# Antibody substitutions against a Corynebacterium acyl carrier protein

Target, acyl carrier protein from Corynebacterium: MAVVSPQLTLNIREIISSATGLTVDEVDPTKALTKDLGIDSLSMVDIAVRCEDAFGVRMDDGVMANLATAEDVAEFIASHATRGLPEA

Starting antibody Fv, numbered sequentially along each chain: VH: EVQLLESGGGLVQPGGSLRLSCAASGFTLKNQYMSWVRQAPGKGLEWVSTIFDSGTIKYDAESVKGRFTISRDNSKNTLYLQMNSLRAEDTAVYYCAKYTYLGSDYDFVSVLYPWGQGTLVTVSS VL: QSALTQPRSVSGSPGQSVTISCTGTRSDVGAYDSVSWYQQHPGKAPKVIIYDNSERPSGVPDRFSGSKSGNTASLTISGLQAEDEADYYCSALDGQKTLFGGGTKVTVL

This is the structural model for those sequences.
Amino acid sequence: MAVVSPQLTLNIREIISSATGLTVDEVDPTKALTKDLGIDSLSMVDIAVRCEDAFGVRMDDGVMANLATAEDVAEFIASHATRGLPEA
Amino acid sequence: EVQLLESGGGLVQPGGSLRLSCAASGFTLKNQYMSWVRQAPGKGLEWVSTIFDSGTIKYDAESVKGRFTISRDNSKNTLYLQMNSLRAEDTAVYYCAKYTYLGSDYDFVSVLYPWGQGTLVTVSS
Amino acid sequence: QSALTQPRSVSGSPGQSVTISCTGTRSDVGAYDSVSWYQQHPGKAPKVIIYDNSERPSGVPDRFSGSKSGNTASLTISGLQAEDEADYYCSALDGQKTLFGGGTKVTVL
Repeated sequence: MAVVSPQLTLNIREIISSATGLTVDEVDPTKALTKDLGIDSLSMVDIAVRCEDAFGVRMDDGVMANLATAEDVAEFIASHATRGLPEA
Repeated sequence: EVQLLESGGGLVQPGGSLRLSCAASGFTLKNQYMSWVRQAPGKGLEWVSTIFDSGTIKYDAESVKGRFTISRDNSKNTLYLQMNSLRAEDTAVYYCAKYTYLGSDYDFVSVLYPWGQGTLVTVSS
Repeated sequence: QSALTQPRSVSGSPGQSVTISCTGTRSDVGAYDSVSWYQQHPGKAPKVIIYDNSERPSGVPDRFSGSKSGNTASLTISGLQAEDEADYYCSALDGQKTLFGGGTKVTVL
């Protein structure tokens, strides 16, 4: 599996915080997003869109359904990141 | 083509205020990490402030905390820096820049790309 | 002072190699796991030339190389050319704070 930097994990927690209204501290990276943190399915879609926009990684609904924690989201992003600088 | 263009620089007296703008094209500011970085004449680069999306996530350098406010207007695709209580040491070229996240072997990191061409702020009596 | 220390200047003749160091002043350089390098020509905005210690973005010549060992990152320019004369900055993140080195002026003969 990809090595997940502390910086990427912090970015994911910030995105979840922005989408849900939870504070960054409340987004424990090891807690289940739906079961433990109470994030509903609409917010999970919103989180996916924000991650796609920020990181340039595709995250359709099927992908997000299989990611349980913020740590899992960060690992997915790190392993699917694109290389090279974007061009218009 | 992704581009950033700063404006709003000029001459201002100490204690004054100025608002800088940074217009983005080729991408939308929504859900992006955006930063201001400044460079005093003949000096190095200094990070100033970073914002994510609507502004609930913001970080400021200690040298500007409480005086500068980063913000953005997604409908105008424009980033702002409100500078208050300006001091002579705030004299610099101010760049806006976007964090772009890149994958590398077994890692995922960010870099500042693109950068604008900068706008000069001069704080002088 | 900057948390990342660079020499003020380095110089070399065309075709030679120069190396710029970037040393963390904190005892735990692990906080700077990923170092990037920016090139800045006079009057121009900085341009990223190395990221994640050693990776080159598309379009950056392979005579630019980067490495990191311990708390020191290095940028090496081999086959030095006149257009390489510029200021070079290392950068790293400390949390969400962006750190820059003080910059190094490269002079070509």

All structures and binding effects here are computed, not measured.

## Variant 1

VH Asn31 (CDR-H1) hydrogen-bonds to target Asp53, and VH Ile57 (CDR-H2) rests against target Glu14. What happens on changing asparagine 31 to lysine and isoleucine 57 to arginine?

Result: The variant ranks far worse than the reference, the best design so far. No reliable pose emerges. Despite the complementary charges, the longer side chains may not fit.

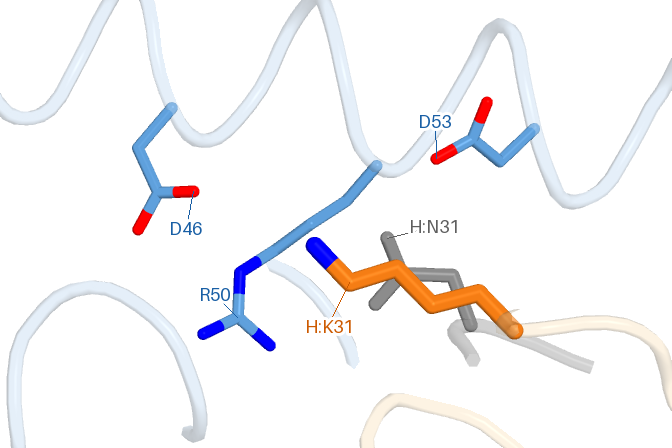
VH asparagine 31 to lysine near target Arg50 and Asp53, with the old side chain gray, the new orange and the target blue. Here and below, any dashes link polar atoms that lie close in one sampled model; the discussion ignores those that don't recur across predictions.

## Variant 2

VH Tyr33 (CDR-H1) lies against target Asn11, and both it and VH Tyr59 (CDR-H2) hydrogen-bond to target Glu14. How do tyrosine 33 to leucine and tyrosine 59 to serine fare?

Result: The pair ranks worse. VH Leu33 only grazes target Asn11 and VH Ser59 makes no lasting contact, so the lost bonds to the carboxylate probably matter.

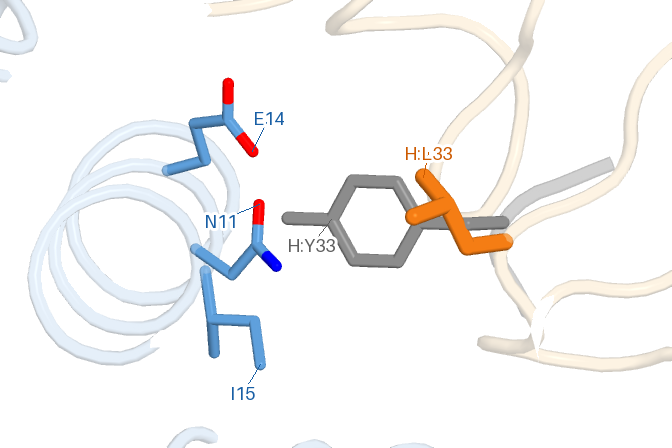
VH tyrosine 33 to leucine near target Asn11 and Glu14.

## Variant 3

VH Tyr113 (CDR-H3) contacts target Leu85 and Pro86, and framework VL Tyr51 brushes target Gly84. In CDR-L3, VL Gly95 and Gln96 hydrogen-bond to target Gln7, the latter also to Glu14. What follows from VH tyrosine 113 to arginine with VL tyrosine 51 to asparagine, glycine 95 to asparagine and glutamine 96 to methionine?

Result: This combination ranks far worse, with an uncertain pose. Losing both aromatic packing and polar bonds could explain it.

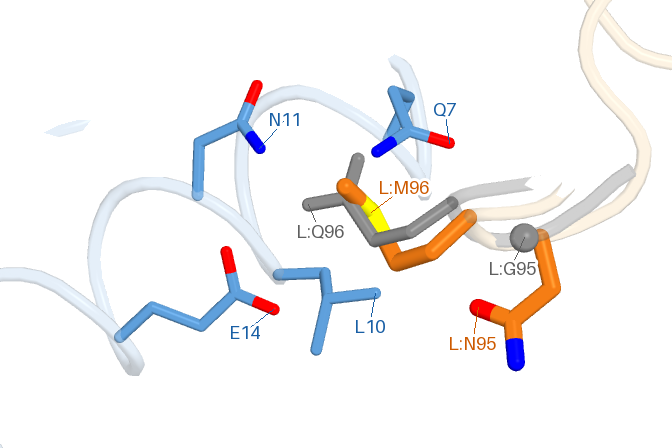
VL glycine 95 to asparagine and glutamine 96 to methionine, overlaid on the reference pose near target Gln7 and Glu14.

## Variant 4

VH Tyr101 (CDR-H3) hydrogen-bonds to target Asn11 and presses against target Phe55, while VH Tyr59 bonds to target Glu14. What do tyrosine 59 to asparagine and tyrosine 101 to threonine do?

Result: The design ranks far worse and cannot be placed reliably. The shorter side chains probably cannot reach where the rings do.

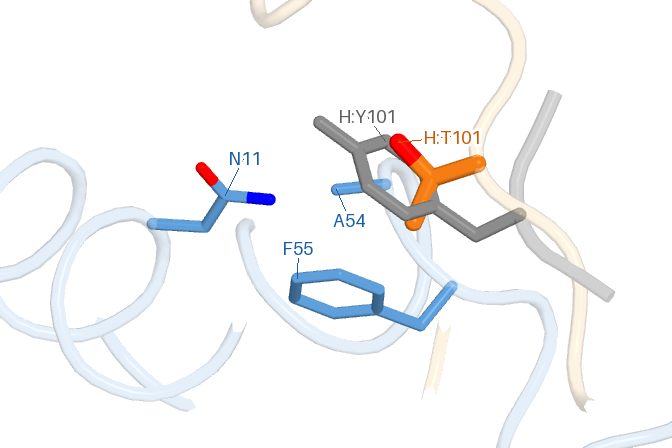
VH tyrosine 101 to threonine near target Asn11 and Phe55.

## Variant 5

VH Tyr33 and VL Gln96 both hydrogen-bond to target Glu14. How does tyrosine 33 to asparagine pair with glutamine 96 to isoleucine?

Result: It ranks far worse, leaving the binding mode unresolved. Asparagine may be too short for this bond, and isoleucine has no side-chain donor.

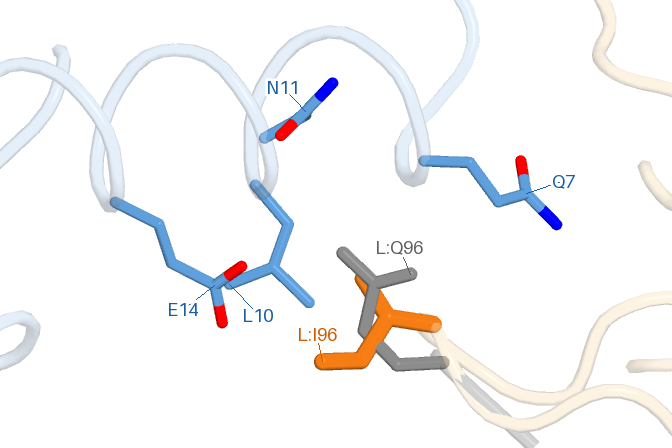
VL glutamine 96 to isoleucine near target Gln7 and Glu14.

## Variant 6

In CDR-H3, VH Phe108 nestles among target Leu8, Phe55, Ile77, Ala78 and Ala81, and VH Val111 skims target Leu85. What comes of phenylalanine 108 to valine and valine 111 to tryptophan?

Result: With both, the design ranks far worse and has no dependable pose. Reduced hydrophobic contact or crowding by tryptophan could be responsible.

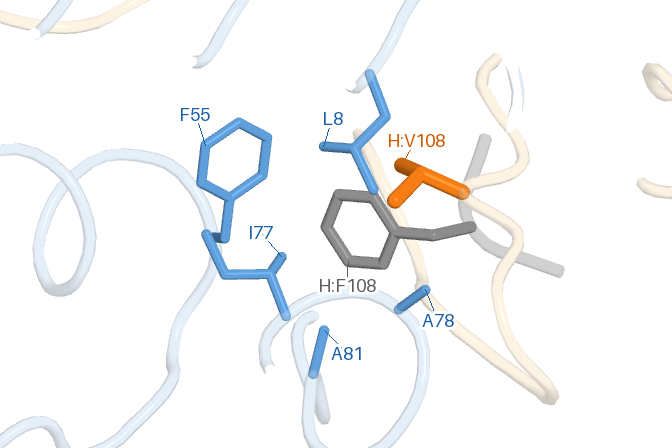
VH phenylalanine 108 to valine near target Leu8, Phe55 and Ile77.

## Variant 7

VH Thr56 (CDR-H2) lightly touches target Ser18, and VH Leu102 (CDR-H3) lies on target Gly84 and Leu85. What is the effect of threonine 56 to arginine with leucine 102 to proline?

Result: The variant ranks worse, and its placement is unclear. Proline may distort the loop, though arginine could contribute.

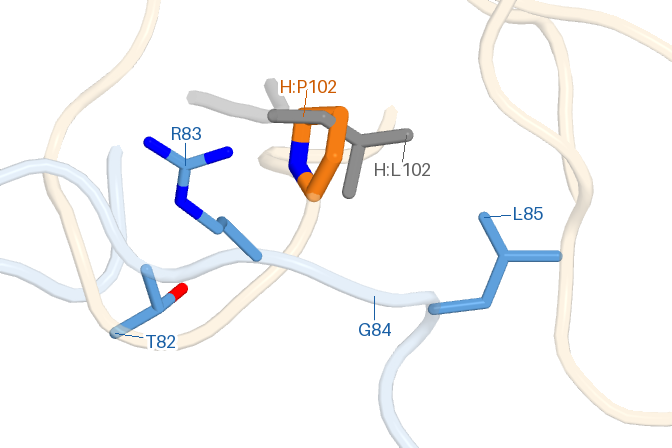
VH leucine 102 to proline, overlaid on the reference pose near target Gly84 and Leu85.

## Variant 8

VH Phe52 (CDR-H2) contacts target Ile15. In CDR-H3, VH Gly103 bonds backbone to backbone with target Thr82, and VH Tyr106 grazes target Val3. VL Tyr51 brushes target Gly84. How do VH phenylalanine 52 to glutamate, glycine 103 to serine and tyrosine 106 to leucine fare with VL tyrosine 51 to glutamate?

Result: Together they rank far worse, without a trustworthy pose. A carboxylate facing the target's hydrophobic Ile15 and acidic Glu14 is one plausible cause.

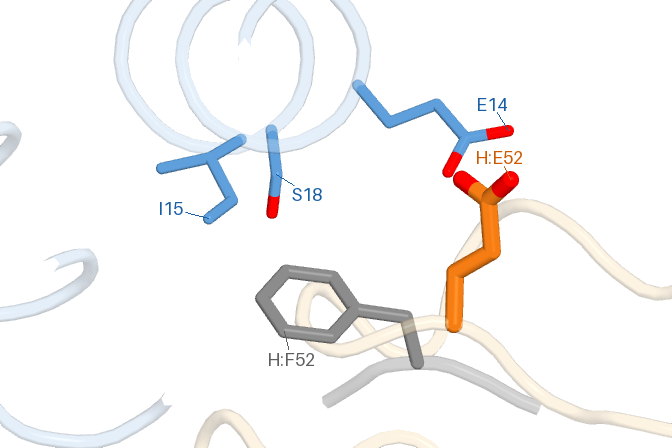
VH phenylalanine 52 to glutamate, overlaid on the reference pose near target Glu14 and Ile15.

## Variant 9

VH Asn31 and Tyr33 bond to target Asp53 and Glu14, respectively. VH Ser104 (CDR-H3) skims target Arg83, and VL Pro57 (CDR-L2) meets target Leu85. What about VH asparagine 31 to lysine, tyrosine 33 to isoleucine and serine 104 to alanine, plus VL proline 57 to leucine?

Result: This set ranks far worse, and no pose is convincing. Disrupted CDR-H1 hydrogen bonds may be involved.

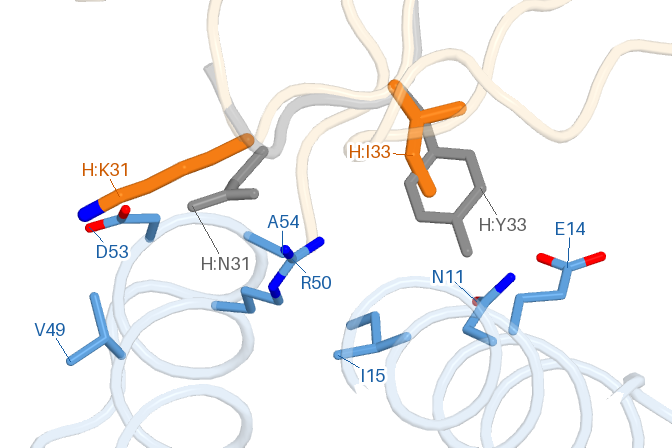
VH asparagine 31 to lysine and tyrosine 33 to isoleucine, overlaid on the reference pose near target Glu14 and Asp53.

## Variant 10

VH Ile57 contacts target Glu14, and VH Tyr101 spans target Asn11 and Phe55. Where do isoleucine 57 to tyrosine and tyrosine 101 to glutamine leave the design?

Result: It ranks far worse, with no settled pose. Glutamine can hydrogen-bond but lacks a flat ring, which this site may prefer. The added bulk at VH 57 could also interfere.

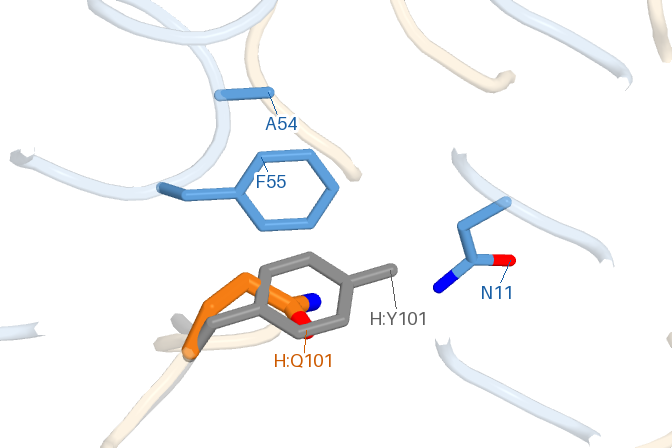
VH tyrosine 101 to glutamine near target Asn11 and Phe55.

## Variant 11

VH Tyr101 hydrogen-bonds to target Asn11, and VL Gln96 to target Gln7 and Glu14. What happens with tyrosine 101 to phenylalanine and glutamine 96 to asparagine?

Result: The variant ranks far better and becomes the reference. VH Phe101 still lies against target Asn11 and Phe55, while VL Asn96 only brushes target Leu10 and Glu14. VH Tyr33 gains a bond to the backbone of target Asn11, VH Phe52 reaches target Ser18, and VL Tyr51 meets target Leu85. The trimmed side chains may allow closer seating, but neither can be credited alone.

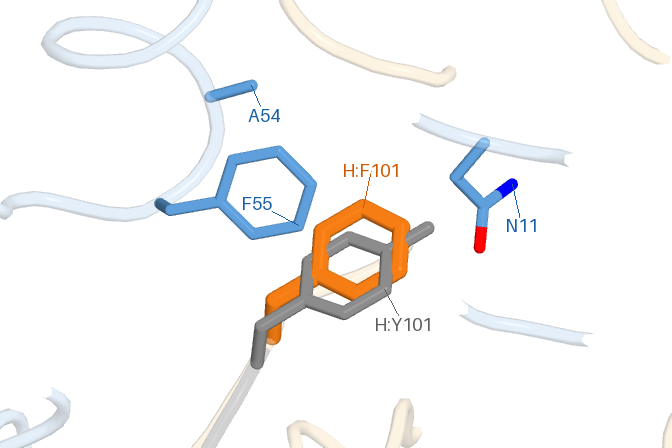
VH tyrosine 101 to phenylalanine near target Asn11 and Phe55.

## Variant 12

VH Lys98 (CDR-H3) has no persistent target contact, while VH Phe108 now touches target Leu8, Phe55, Val57, Ile77 and Ala81. How do lysine 98 to tyrosine and phenylalanine 108 to valine compare?

Result: They rank far worse. VH Val108 loses target Val57 and Ala81, and VH Tyr33 loses its bond to the target backbone. VH Tyr98 stays off the target but might disturb the loop's base.

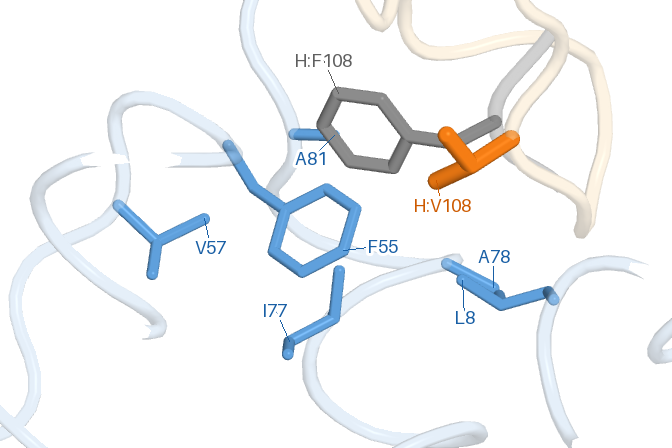
VH phenylalanine 108 to valine near target Phe55, Val57 and Ala81.

## Variant 13

VH Tyr106 now grazes target Ala78 and Ser79. VL Tyr51 and Pro57 contact target Leu85, and the backbone of VL Gly95 bonds to target Gln7. What follows from VH tyrosine 106 to proline with VL tyrosine 51 to asparagine, proline 57 to glutamate and glycine 95 to aspartate?

Result: The design ranks far worse. Its pose moves, and VH Pro106 meets target Ala2. VL Glu57 and Asp95 keep their predecessors' contacts, but VL Asn51 lets go. More polar surroundings may suit target Leu85 poorly.

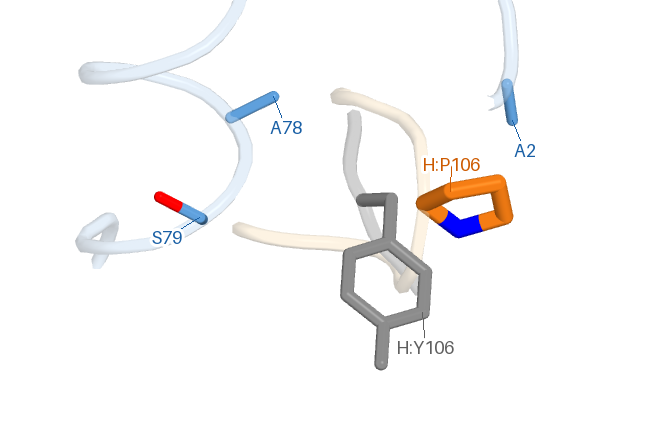
VH tyrosine 106 to proline near target Ala2, Ala78 and Ser79.

## Variant 14

VH Tyr33 bonds to target Asn11 and Glu14, VH Gly103 skims target Ala81 and Arg83, and VH Phe108 covers the patch around target Phe55. VL Leu93 (CDR-L3) contacts target Gln7. What do VH tyrosine 33 to tryptophan, glycine 103 to alanine and phenylalanine 108 to tyrosine do alongside VL leucine 93 to valine?

Result: The variant ranks about the same, so the reference stays. VH Trp33 still bonds to target Glu14, VH Ala103 meets target Ala81 and Thr82, and VH Tyr108 bonds to the backbone of target Phe55. These contacts may be offset as VH Gln32 loses its bond to target Asp53 and VH Lys30 nears the like-charged target Arg50.

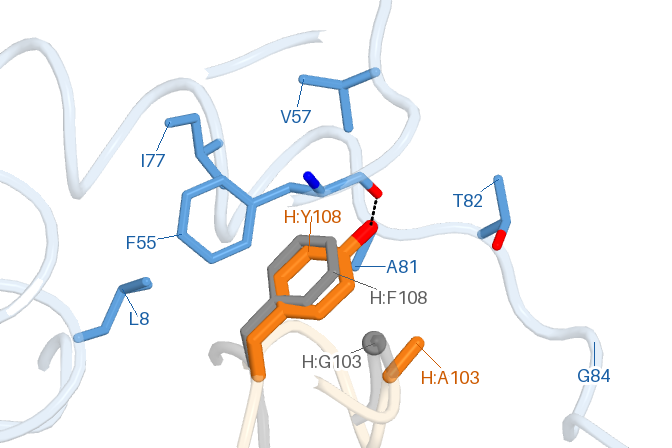
VH phenylalanine 108 to tyrosine and glycine 103 to alanine near target Phe55, Ala81 and Thr82.

## Variant 15

VH Leu102 lies on target Gly84 and Leu85, and VH Asp107 (CDR-H3) hydrogen-bonds to target Ser5. How do leucine 102 to valine and aspartate 107 to asparagine fare?

Result: The pair ranks better and is carried forward. VH Val102 keeps the same neighbors, while VH Asn107 only grazes target Val3 and Ser5. The contacts do not explain the gain.

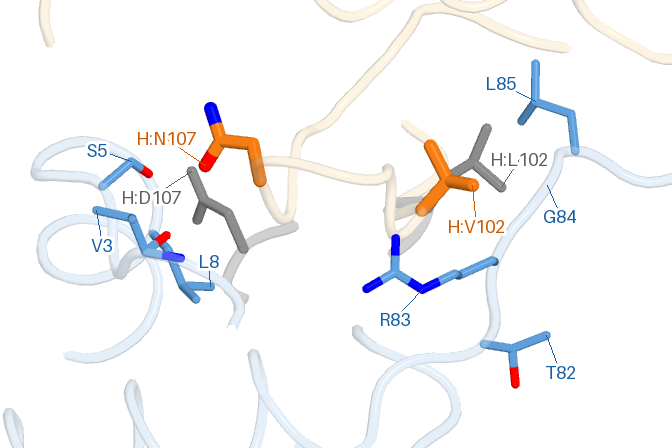
VH leucine 102 to valine and aspartate 107 to asparagine near target Ser5 and Leu85.

## Variant 16

VH Phe52 contacts target Ile15 and Ser18, VH Tyr106 and Asn107 brush target Val3, and VH Phe108 covers the target's hydrophobic patch. What comes of phenylalanine 52 to tyrosine, tyrosine 106 to glycine, asparagine 107 to aspartate and phenylalanine 108 to serine?

Result: This variant ranks better and takes over as the reference. VH Tyr52 adds a hydrogen bond to target Arg50, VH Asp107 bonds to the side chain and backbone of target Ser5, and VH Asp53 bonds to target Ser18. VH Gly106 makes only glancing contact, and VH Ser108 retains just target Leu8. The new bonds may outweigh the lost packing, so a ring at VH 108 appears dispensable here.

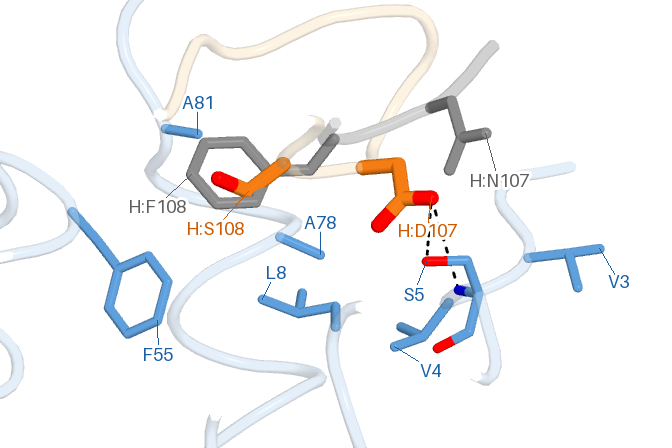
VH phenylalanine 108 to serine and asparagine 107 to aspartate near target Ser5, Leu8 and Phe55.

## What the predictions favor

Variant 16 is the best overall and ranks far better than the start, with a confidently predicted interface. It carries VH Tyr52, Phe101, Val102, Gly106 and Ser108, plus VL Asn96.

Final design: VH: EVQLLESGGGLVQPGGSLRLSCAASGFTLKNQYMSWVRQAPGKGLEWVSTIYDSGTIKYDAESVKGRFTISRDNSKNTLYLQMNSLRAEDTAVYYCAKYTFVGSDGDSVSVLYPWGQGTLVTVSS VL: QSALTQPRSVSGSPGQSVTISCTGTRSDVGAYDSVSWYQQHPGKAPKVIIYDNSERPSGVPDRFSGSKSGNTASLTISGLQAEDEADYYCSALDGNKTLFGGGTKVTVL

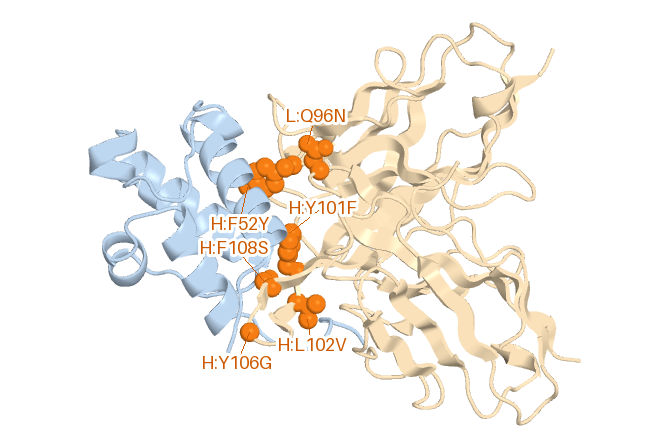
The final complex, with the target pale blue, the binder pale orange and side chains that differ from the start as orange spheres.

Because substitutions come in groups, preferences at single positions remain inferences. The predictions favor aromatic hydrogen-bond donors at VH 33 and 59 for target Glu14, and a ring at VH 101 against target Asn11 and Phe55. Tyrosine at VH 52 suits target Ile15 and Arg50, while VH Asn31 and Gln32 supply neutral bonding partners for target Asp53.

Target Leu85 favors nonpolar contact from VH Val102, VH Tyr113 and VL Pro57. VL 96 accommodates a short amide. VH 107 accepts aspartate or asparagine beside target Ser5, and VH 108 can be aromatic or, with suitable accompanying changes, serine.

The predictions caution against non-aromatic residues at VH 33, 52, 59 and 101, lysine at VH 31, larger residues at VH 57 and proline at VH 102 or 106. Valine at VH 108 and polar replacements for VL Tyr51 likewise appear only in variants that rank worse.